# Substitutions in an antibody Fv against an HTH marR-type domain-containing protein

The target is an HTH marR-type domain-containing protein.

Target sequence: MVANKADQALVDRWRDILALHARTQCELDRALHRHGLCASDFEVLDVLSGDSCAYRVQEISERVHLSQSALSRLIARLEKDALVERAMCPEDRRGVRVALTEKGRALHGEVLPVQRAVLTRMLEGELSPR

Starting Fv, with the heavy (H:) and light (L:) chains each numbered sequentially: VH: QVQLQESGPGLVKPSETLSLTCTVSGFSISKNSIHWVRQAPGKGLEWLGVIYSDRLTKYNTPFTSRLTISVDTSKNQFSLKLSSVTAADTAVYYCARLDSIKEPHWGQGTLVTVSS VL: EIVLTQSPDFQSVTPKEKVTITCRASQSVGKNLHWYQQKPDQSPKLLIKHASTLVSGIPSRFSGSGSGTDFTLTINSLEAEDAATYYCQQYGGSPYTFGQGTKLEIK

Here is the predicted structure of the unmutated complex.
Amino acid sequence: MVANKADQALVDRWRDILALHARTQCELDRALHRHGLCASDFEVLDVLSGDSCAYRVQEISERVHLSQSALSRLIARLEKDALVERAMCPEDRRGVRVALTEKGRALHGEVLPVQRAVLTRMLEGELSPR
Amino acid sequence: QVQLQESGPGLVKPSETLSLTCTVSGFSISKNSIHWVRQAPGKGLEWLGVIYSDRLTKYNTPFTSRLTISVDTSKNQFSLKLSSVTAADTAVYYCARLDSIKEPHWGQGTLVTVSS
Amino acid sequence: EIVLTQSPDFQSVTPKEKVTITCRASQSVGKNLHWYQQKPDQSPKLLIKHASTLVSGIPSRFSGSGSGTDFTLTINSLEAEDAATYYCQQYGGSPYTFGQGTKLEIK
Repeated sequence: MVANKADQALVDRWRDILALHARTQCELDRALHRHGLCASDFEVLDVLSGDSCAYRVQEISERVHLSQSALSRLIARLEKDALVERAMCPEDRRGVRVALTEKGRALHGEVLPVQRAVLTRMLEGELSPR
Repeated sequence: QVQLQESGPGLVKPSETLSLTCTVSGFSISKNSIHWVRQAPGKGLEWLGVIYSDRLTKYNTPFTSRLTISVDTSKNQFSLKLSSVTAADTAVYYCARLDSIKEPHWGQGTLVTVSS
Repeated sequence: EIVLTQSPDFQSVTPKEKVTITCRASQSVGKNLHWYQQKPDQSPKLLIKHASTLVSGIPSRFSGSGSGTDFTLTINSLEAEDAATYYCQQYGGSPYTFGQGTKLEIK
């Protein structure tokens, strides 16, 4: 037993981070629900909106910090909703990649300000000195 | 081979409804979005709207009250209707598949003149 | 709505000179931007896709660069047949929007 004050402060900080993450995810899920998305769905759409024509599943997984199996199920759901598709870039035919459909790009653009507003509300207060 | 062809009357009277079709071939209309874009004489390109592969539509804001875009999958045809036209609606009208992943393709365009 | 502003609106250019056309987006579109060439009485012709990828069959004197909000189309030795109007078009957000166009004429 016995946590010194430094150990207790470290554990308390860690628990604050976990609580902030949980509250933020809850608010995101609630705000995105009317668009048919949860927070993780939007994270994938946001990665796919980047500079590349299409992304390998591993590239997406590394950016959204999901296992490949969890991401694969999420991609299948997004594909069923016509938000993403399997694609090949014209210059690179090695392996299957994932890209936004035009519908997916439209939904991403519609939802982006909503998602950013939630992040601003939840995180700016937590990041500023008190 | 991907092809898009616009058709419709070249002359429409003011206050009437402009009605155009876009006949497509070489791709599945159930898996593609189609955009309508117009260009007034001597002017730039103006995006009108899109119909997505799941048949949802999105219209450019100035046209939301007057514009209808639809699809008839049995005929491989997309349709545009613009109500209450004026001389300002005189333009070449294009249908197009606009996508970076699926090669963009434009129709040849059709001139519609709004005149008494 | 993402506004695209091209510069210049018009340019008269001597053959074999380098021409630079810019397109500025009101918010980031990543690399989701196309460049088109349009000659009188023709539909737009795709030159550059995804900001920088030259379309097959387009002469190598054409190039595109940029990402985010600032994009450039370059013609690296203008030929007489390049007299046309050039448009940028973004597909990073909905609705898709076009720049107002840049008309190039040959001196």

All structures and changes in binding described here are computed predictions, not measurements.

## Candidate 1: H:H35L, H:I101M, L:K31N

The prediction places H:H35L, H:I101M and L:K31N together below the starting design. They replace a polar ring in CDR-H1 with a hydrophobic side chain, lengthen a side chain in CDR-H3 and remove a positive charge from CDR-L1. Neither this candidate nor the start can be placed reliably on the target, so contacts do not explain the drop.

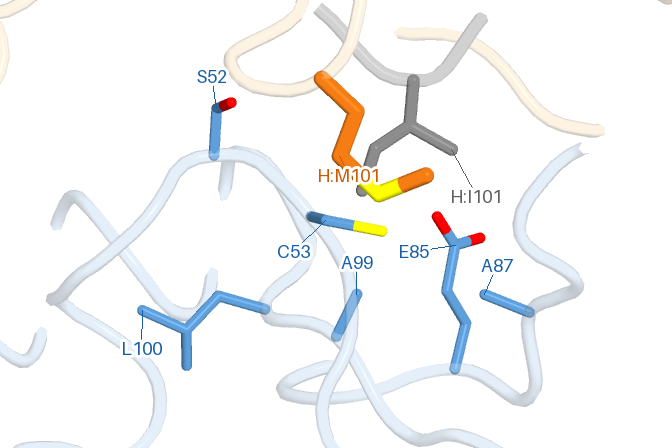
H:I101M with target S52, C53, E85, A87, A99 and L100, showing the old side chain in gray, the new one in orange and the target residues in blue. Throughout, dashed lines are the polar contacts of just the one model drawn; the text follows the consensus of the predictions, so the two can differ.

## Candidate 2: H:V50M, L:S94A, L:Y96F

Introducing H:V50M, L:S94A and L:Y96F is expected to lower binding relative to the start. CDR-H2 gains a longer hydrophobic side chain and CDR-L3 loses two hydroxyl groups. The binding mode remains uncertain, and the three effects cannot be separated.

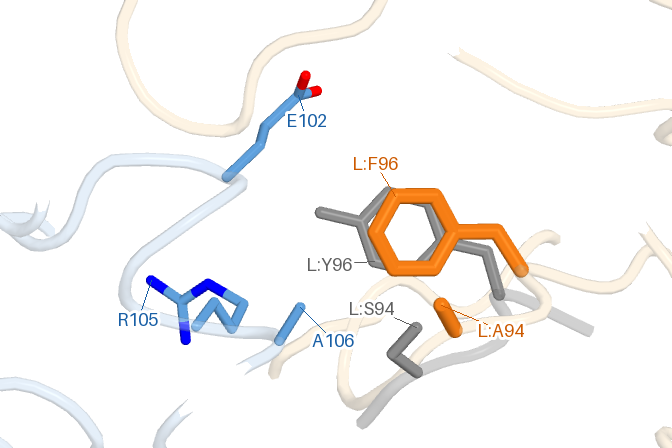
L:Y96F and L:S94A with target E102, R105 and A106.

## Candidate 3: H:I101T

With the start as the baseline, H:I101T lowers predicted affinity. Threonine keeps the branched shape of this CDR-H3 isoleucine but is smaller and more polar. There is no dependable model of either complex to show why that matters.

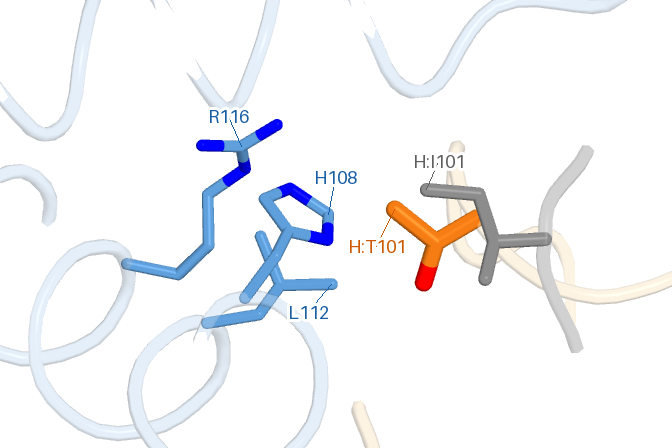
H:I101T with target H108, L112 and R116, with the old binder laid onto the new pose.

## Candidate 4: H:Y52H

In a word, the prediction for H:Y52H against the start is worse. Histidine offers CDR-H2 a smaller, more polar ring than tyrosine. Lost packing surface is a possible cause, although the placement of the Fv is too uncertain to confirm it.

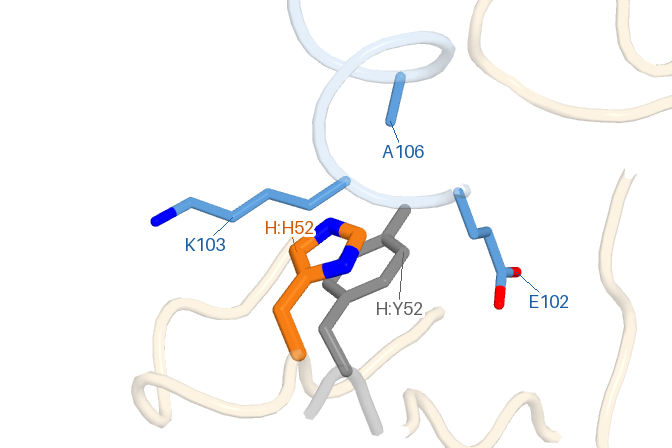
H:Y52H with target E102, K103 and A106.

## Candidate 5: L:G93S

Against the start, L:G93S likely ties on predicted binding. CDR-L3 appears to tolerate a small polar side chain in place of glycine, but the Fv still has no well-defined position on the target. The start remains the best design so far.

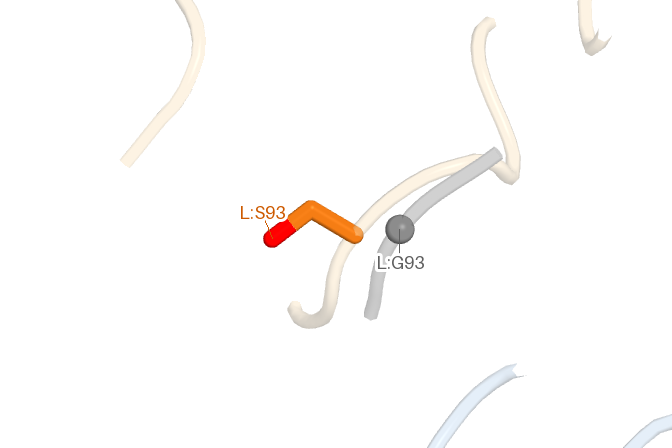
L:G93S, with no target residue close enough to be drawn.

## Candidate 6: H:L56F

Modelling places H:L56F far above the starting design. The Fv now takes up a defined pose, in which this CDR-H2 phenylalanine rests against target K103. A flat ring plausibly suits the long hydrocarbon stem of lysine, although the leucine has no reliable contacts for comparison. H:L56F is carried forward.

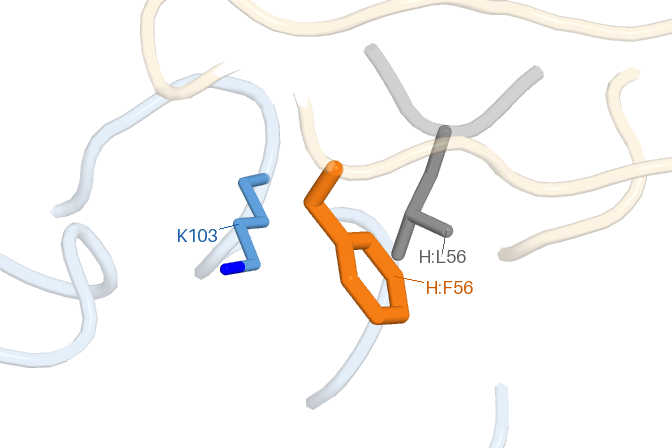
H:L56F with target K103.

## Candidate 7: H:S33Y, H:D54N, L:Q27N

Introducing H:S33Y, H:D54N and L:Q27N into the best design so far is predicted to lower binding sharply. Beforehand, H:S33 hydrogen bonds to target E102, and H:D54 touches target A82 and forms a salt bridge with target K103. L:Q27 hydrogen bonds to the backbone of target G109 and lies against target P113.

Afterwards, the Fv has no reliable placement. Tyrosine may be too bulky for the serine site, H:N54 lacks the charge for a salt bridge, and L:N27 may be too short to reach its partner. Any of these could contribute.

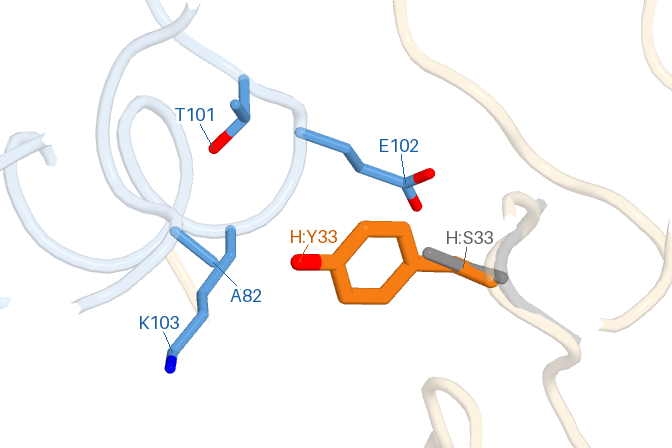
H:S33Y laid onto the earlier design's pose, with target A82, T101, E102 and K103.

## Candidate 8: H:D99E

With the best design so far as the baseline, H:D99E greatly lowers computed affinity. The CDR-H3 aspartate already sits near target E102, which is also negative. The longer glutamate keeps that mismatch and presses directly against the target side chain.

The pose shifts, so that L:Q27 loses target G109 and P113, and L:S94 loses its backbone hydrogen bond with target A106. Stronger repulsion at one spot probably disturbs contacts across the interface.

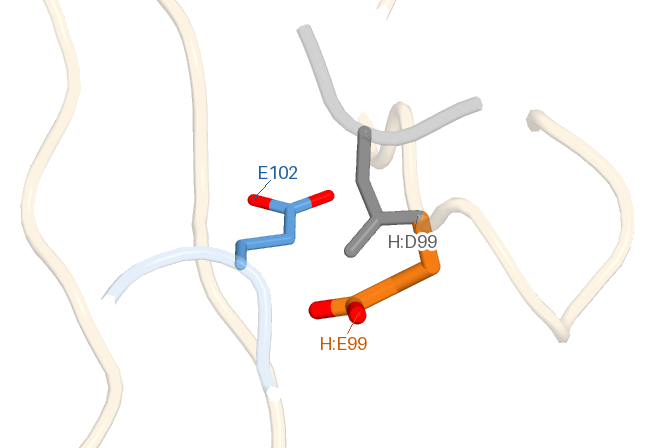
H:D99E with target E102.

## Candidate 9: H:Y52N, H:D54Y, L:G92N

The short verdict on H:Y52N, H:D54Y and L:G92N is much worse predicted binding than the best design so far. In that design, H:Y52 lies against target E102 and K103, H:D54 pairs with the same lysine, and L:G92 only grazes target R105 and G109. The candidate has no convincing pose. Removing both a ring and a complementary charge from their places around target K103 is a plausible cause, though no substitution is isolated.

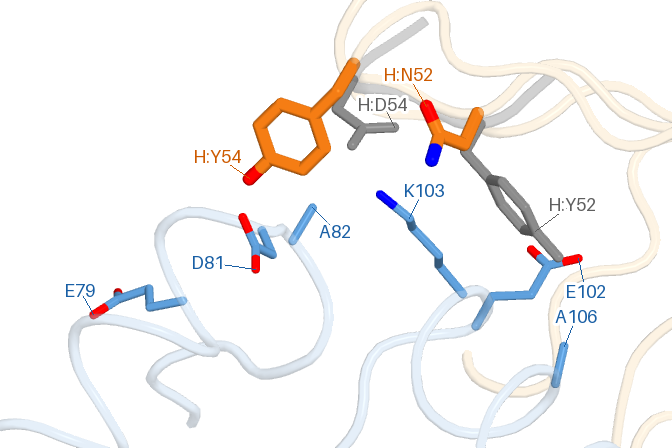
H:D54Y and H:Y52N laid onto the earlier design's pose, with target E79, D81, A82, E102, K103 and A106.

## Candidate 10: H:F56D, L:G30S, L:G93S

Against the best design so far, H:F56D, L:G30S and L:G93S together likely tie on modelled binding. H:D56 keeps the packing against target K103 and adds a salt bridge to it. Where L:G93 only brushes the target, L:S93 hydrogen bonds to the backbone of target G109 and E110 and packs against that glycine. Neither L:G30 nor L:S30 makes a lasting contact.

Meanwhile, L:Q27 loses its hold on target G109 and P113, so gains and losses may cancel. This set is not carried forward.

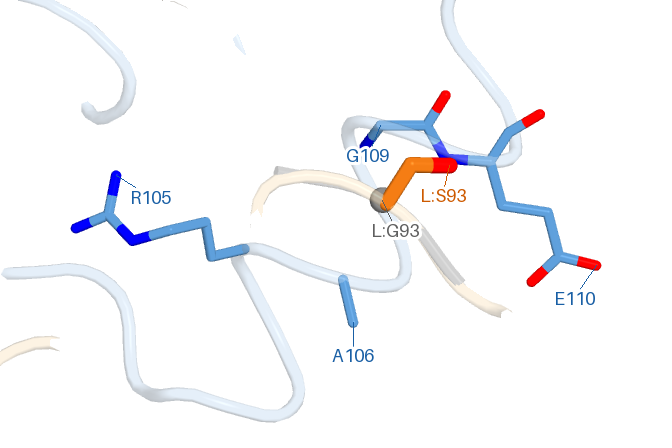
L:G93S with target R105, A106, G109 and E110.

## Candidate 11: H:Y52W, H:F56D, L:S94A

The prediction puts H:Y52W, H:F56D and L:S94A above the best design so far. Tryptophan covers target E102 and K103 as tyrosine does, and its larger ring system also reaches target A106. H:D56 again adds a salt bridge to target K103. L:A94 gives up the serine's contact with target E110 but keeps both the packing and the backbone hydrogen bond with target A106.

Broader aromatic coverage and better charge pairing may explain the gain, but the credit belongs to the set. All three substitutions are carried forward.

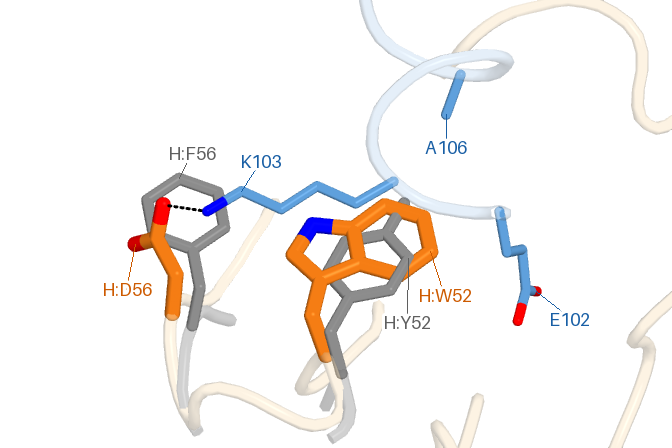
H:Y52W and H:F56D with target E102, K103 and A106.

## Candidate 12: H:D99E, L:G92S, L:Y96E

Introducing H:D99E, L:G92S and L:Y96E is expected to leave binding far weaker than in the best design so far. L:Y96 hydrogen bonds to target E102, whereas L:E96 puts a negative charge beside it, in addition to the one H:E99 retains. L:S92, like the glycine, makes only glancing contact, and L:A94 loses its interactions with target A106. Crowding acids around target E102 is the likely problem, consistent with candidate 8.

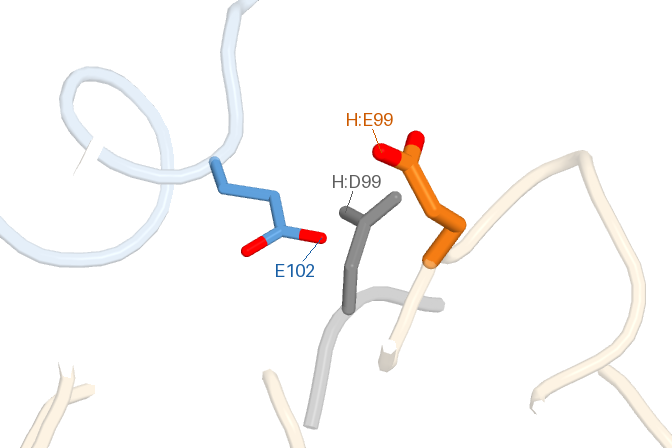
H:D99E with target E102.

## Candidate 13: H:L98R, L:Y91Q, L:G93H

Taking the best design so far as the baseline, H:L98R, L:Y91Q and L:G93H lower predicted affinity by a wide margin. Locally, the new contacts look attractive. H:R98 forms a salt bridge with target E102, which the leucine scarcely reaches. L:Q91 trades the tyrosine's packing against target R105 for a hydrogen bond to target E102, and L:H93 rests on target E110, which the glycine only skims.

However, the Fv moves. H:H35 gains packing against target E102 and H:S100 hydrogen bonds to the backbone of target L100, but H:D56 no longer packs against target K103 and L:Q27 loses its bond to target G109. H:D99 leaves target E102 only to approach another acid, target E85. The new interactions apparently do not repay the rearrangement.

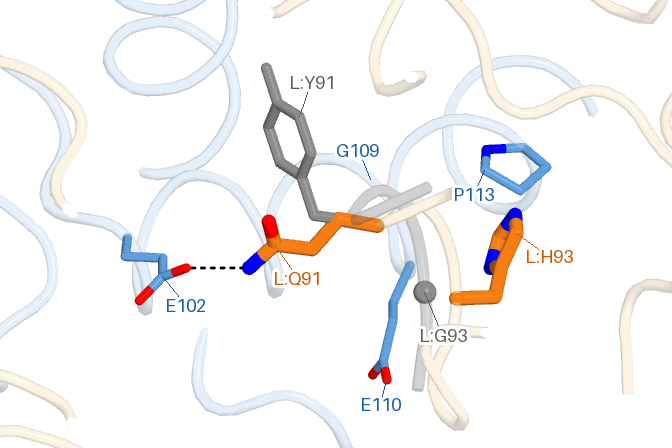
L:G93H and L:Y91Q with target E102, G109, E110 and P113, with the old binder laid onto the new pose.

## Candidate 14: H:W52Q, L:Q27S, L:A94R

Put briefly, H:W52Q, L:Q27S and L:A94R are predicted to be far worse than the best design so far. Glutamine removes the ring that spans target E102, K103 and A106. Serine probably cannot reach target G109 and P113 as L:Q27 does, and arginine adds bulk where L:A94 sits close against target A106. No trustworthy pose remains, so these explanations rest on the earlier contacts.

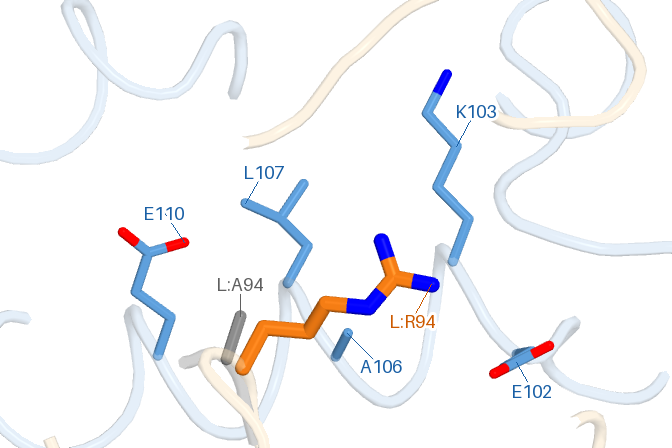
L:A94R laid onto the earlier design's pose, with target E102, K103, A106, L107 and E110.

## Candidate 15: H:N32H, H:P104A, L:A94L

Against the best design so far, H:N32H, H:P104A and L:A94L likely lose on predicted binding. Neither heavy-chain position contacts the target consistently, before or after, though indirect effects on the loops are possible. L:L94 still touches target A106 but loses the backbone hydrogen bond, perhaps because its bulk holds the backbones apart.

L:Q27 also loses its bond to target G109, and L:N32 its packing against target R105. H:D99 is no longer close to target E102, but that relief seems insufficient.

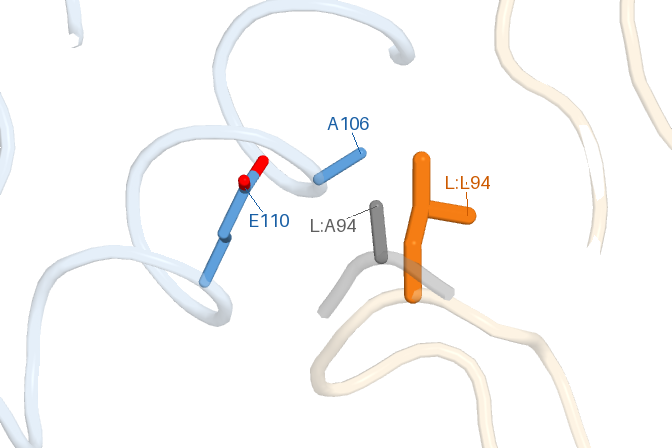
L:A94L with target A106 and E110.

## The best design

Candidate 11 is the best overall and is predicted to bind far better than the start, with moderate confidence in its modelled interface. It carries H:Y52W, H:L56D (by way of phenylalanine) and L:S94A.

Final sequence: VH: QVQLQESGPGLVKPSETLSLTCTVSGFSISKNSIHWVRQAPGKGLEWLGVIWSDRDTKYNTPFTSRLTISVDTSKNQFSLKLSSVTAADTAVYYCARLDSIKEPHWGQGTLVTVSS VL: EIVLTQSPDFQSVTPKEKVTITCRASQSVGKNLHWYQQKPDQSPKLLIKHASTLVSGIPSRFSGSGSGTDFTLTINSLEAEDAATYYCQQYGGAPYTFGQGTKLEIK

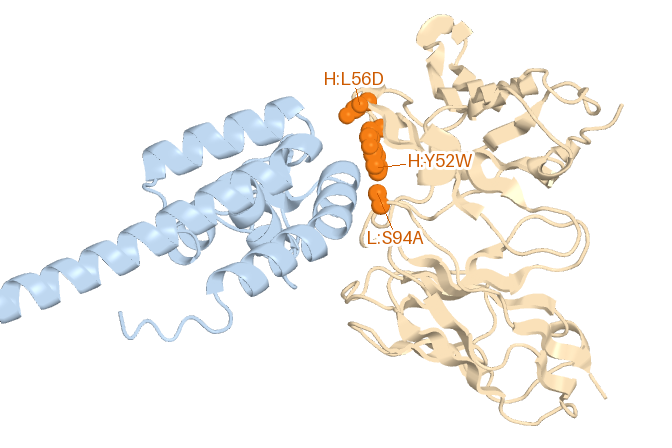
The whole final complex, with the target in pale blue, the binder in pale orange and the side chains that differ from the start as orange spheres.

## What this target wants from a binder

The predictions favor a binder that covers the helical stretch from target E102 to P113. CDR-H2 does best with a large aromatic at H:52 and aspartates at H:54 and H:56 that pair with target K103, although phenylalanine also serves at H:56. H:K58 supplies the opposite charge for target E110.

Around target E102, the favored arrangement uses hydrogen-bonding side chains at H:S33, H:H35 and L:Y96. On the light chain, L:N32 and L:Y91 pack against target R105, while the long polar side chain of L:Q27 reaches target G109 and P113. A small residue at L:94, alanine or serine, allows the backbone hydrogen bond with target A106.

The predictions argue against longer or additional acids near target E102 and against smaller polar residues at H:52. On the evidence of combined substitutions only, they also disfavor bulk at H:33 or L:94 and loss of the charge at H:54. They favor adding contacts while preserving the existing pose, since even a new salt bridge can come with much weaker predicted binding when the rest of the interface shifts.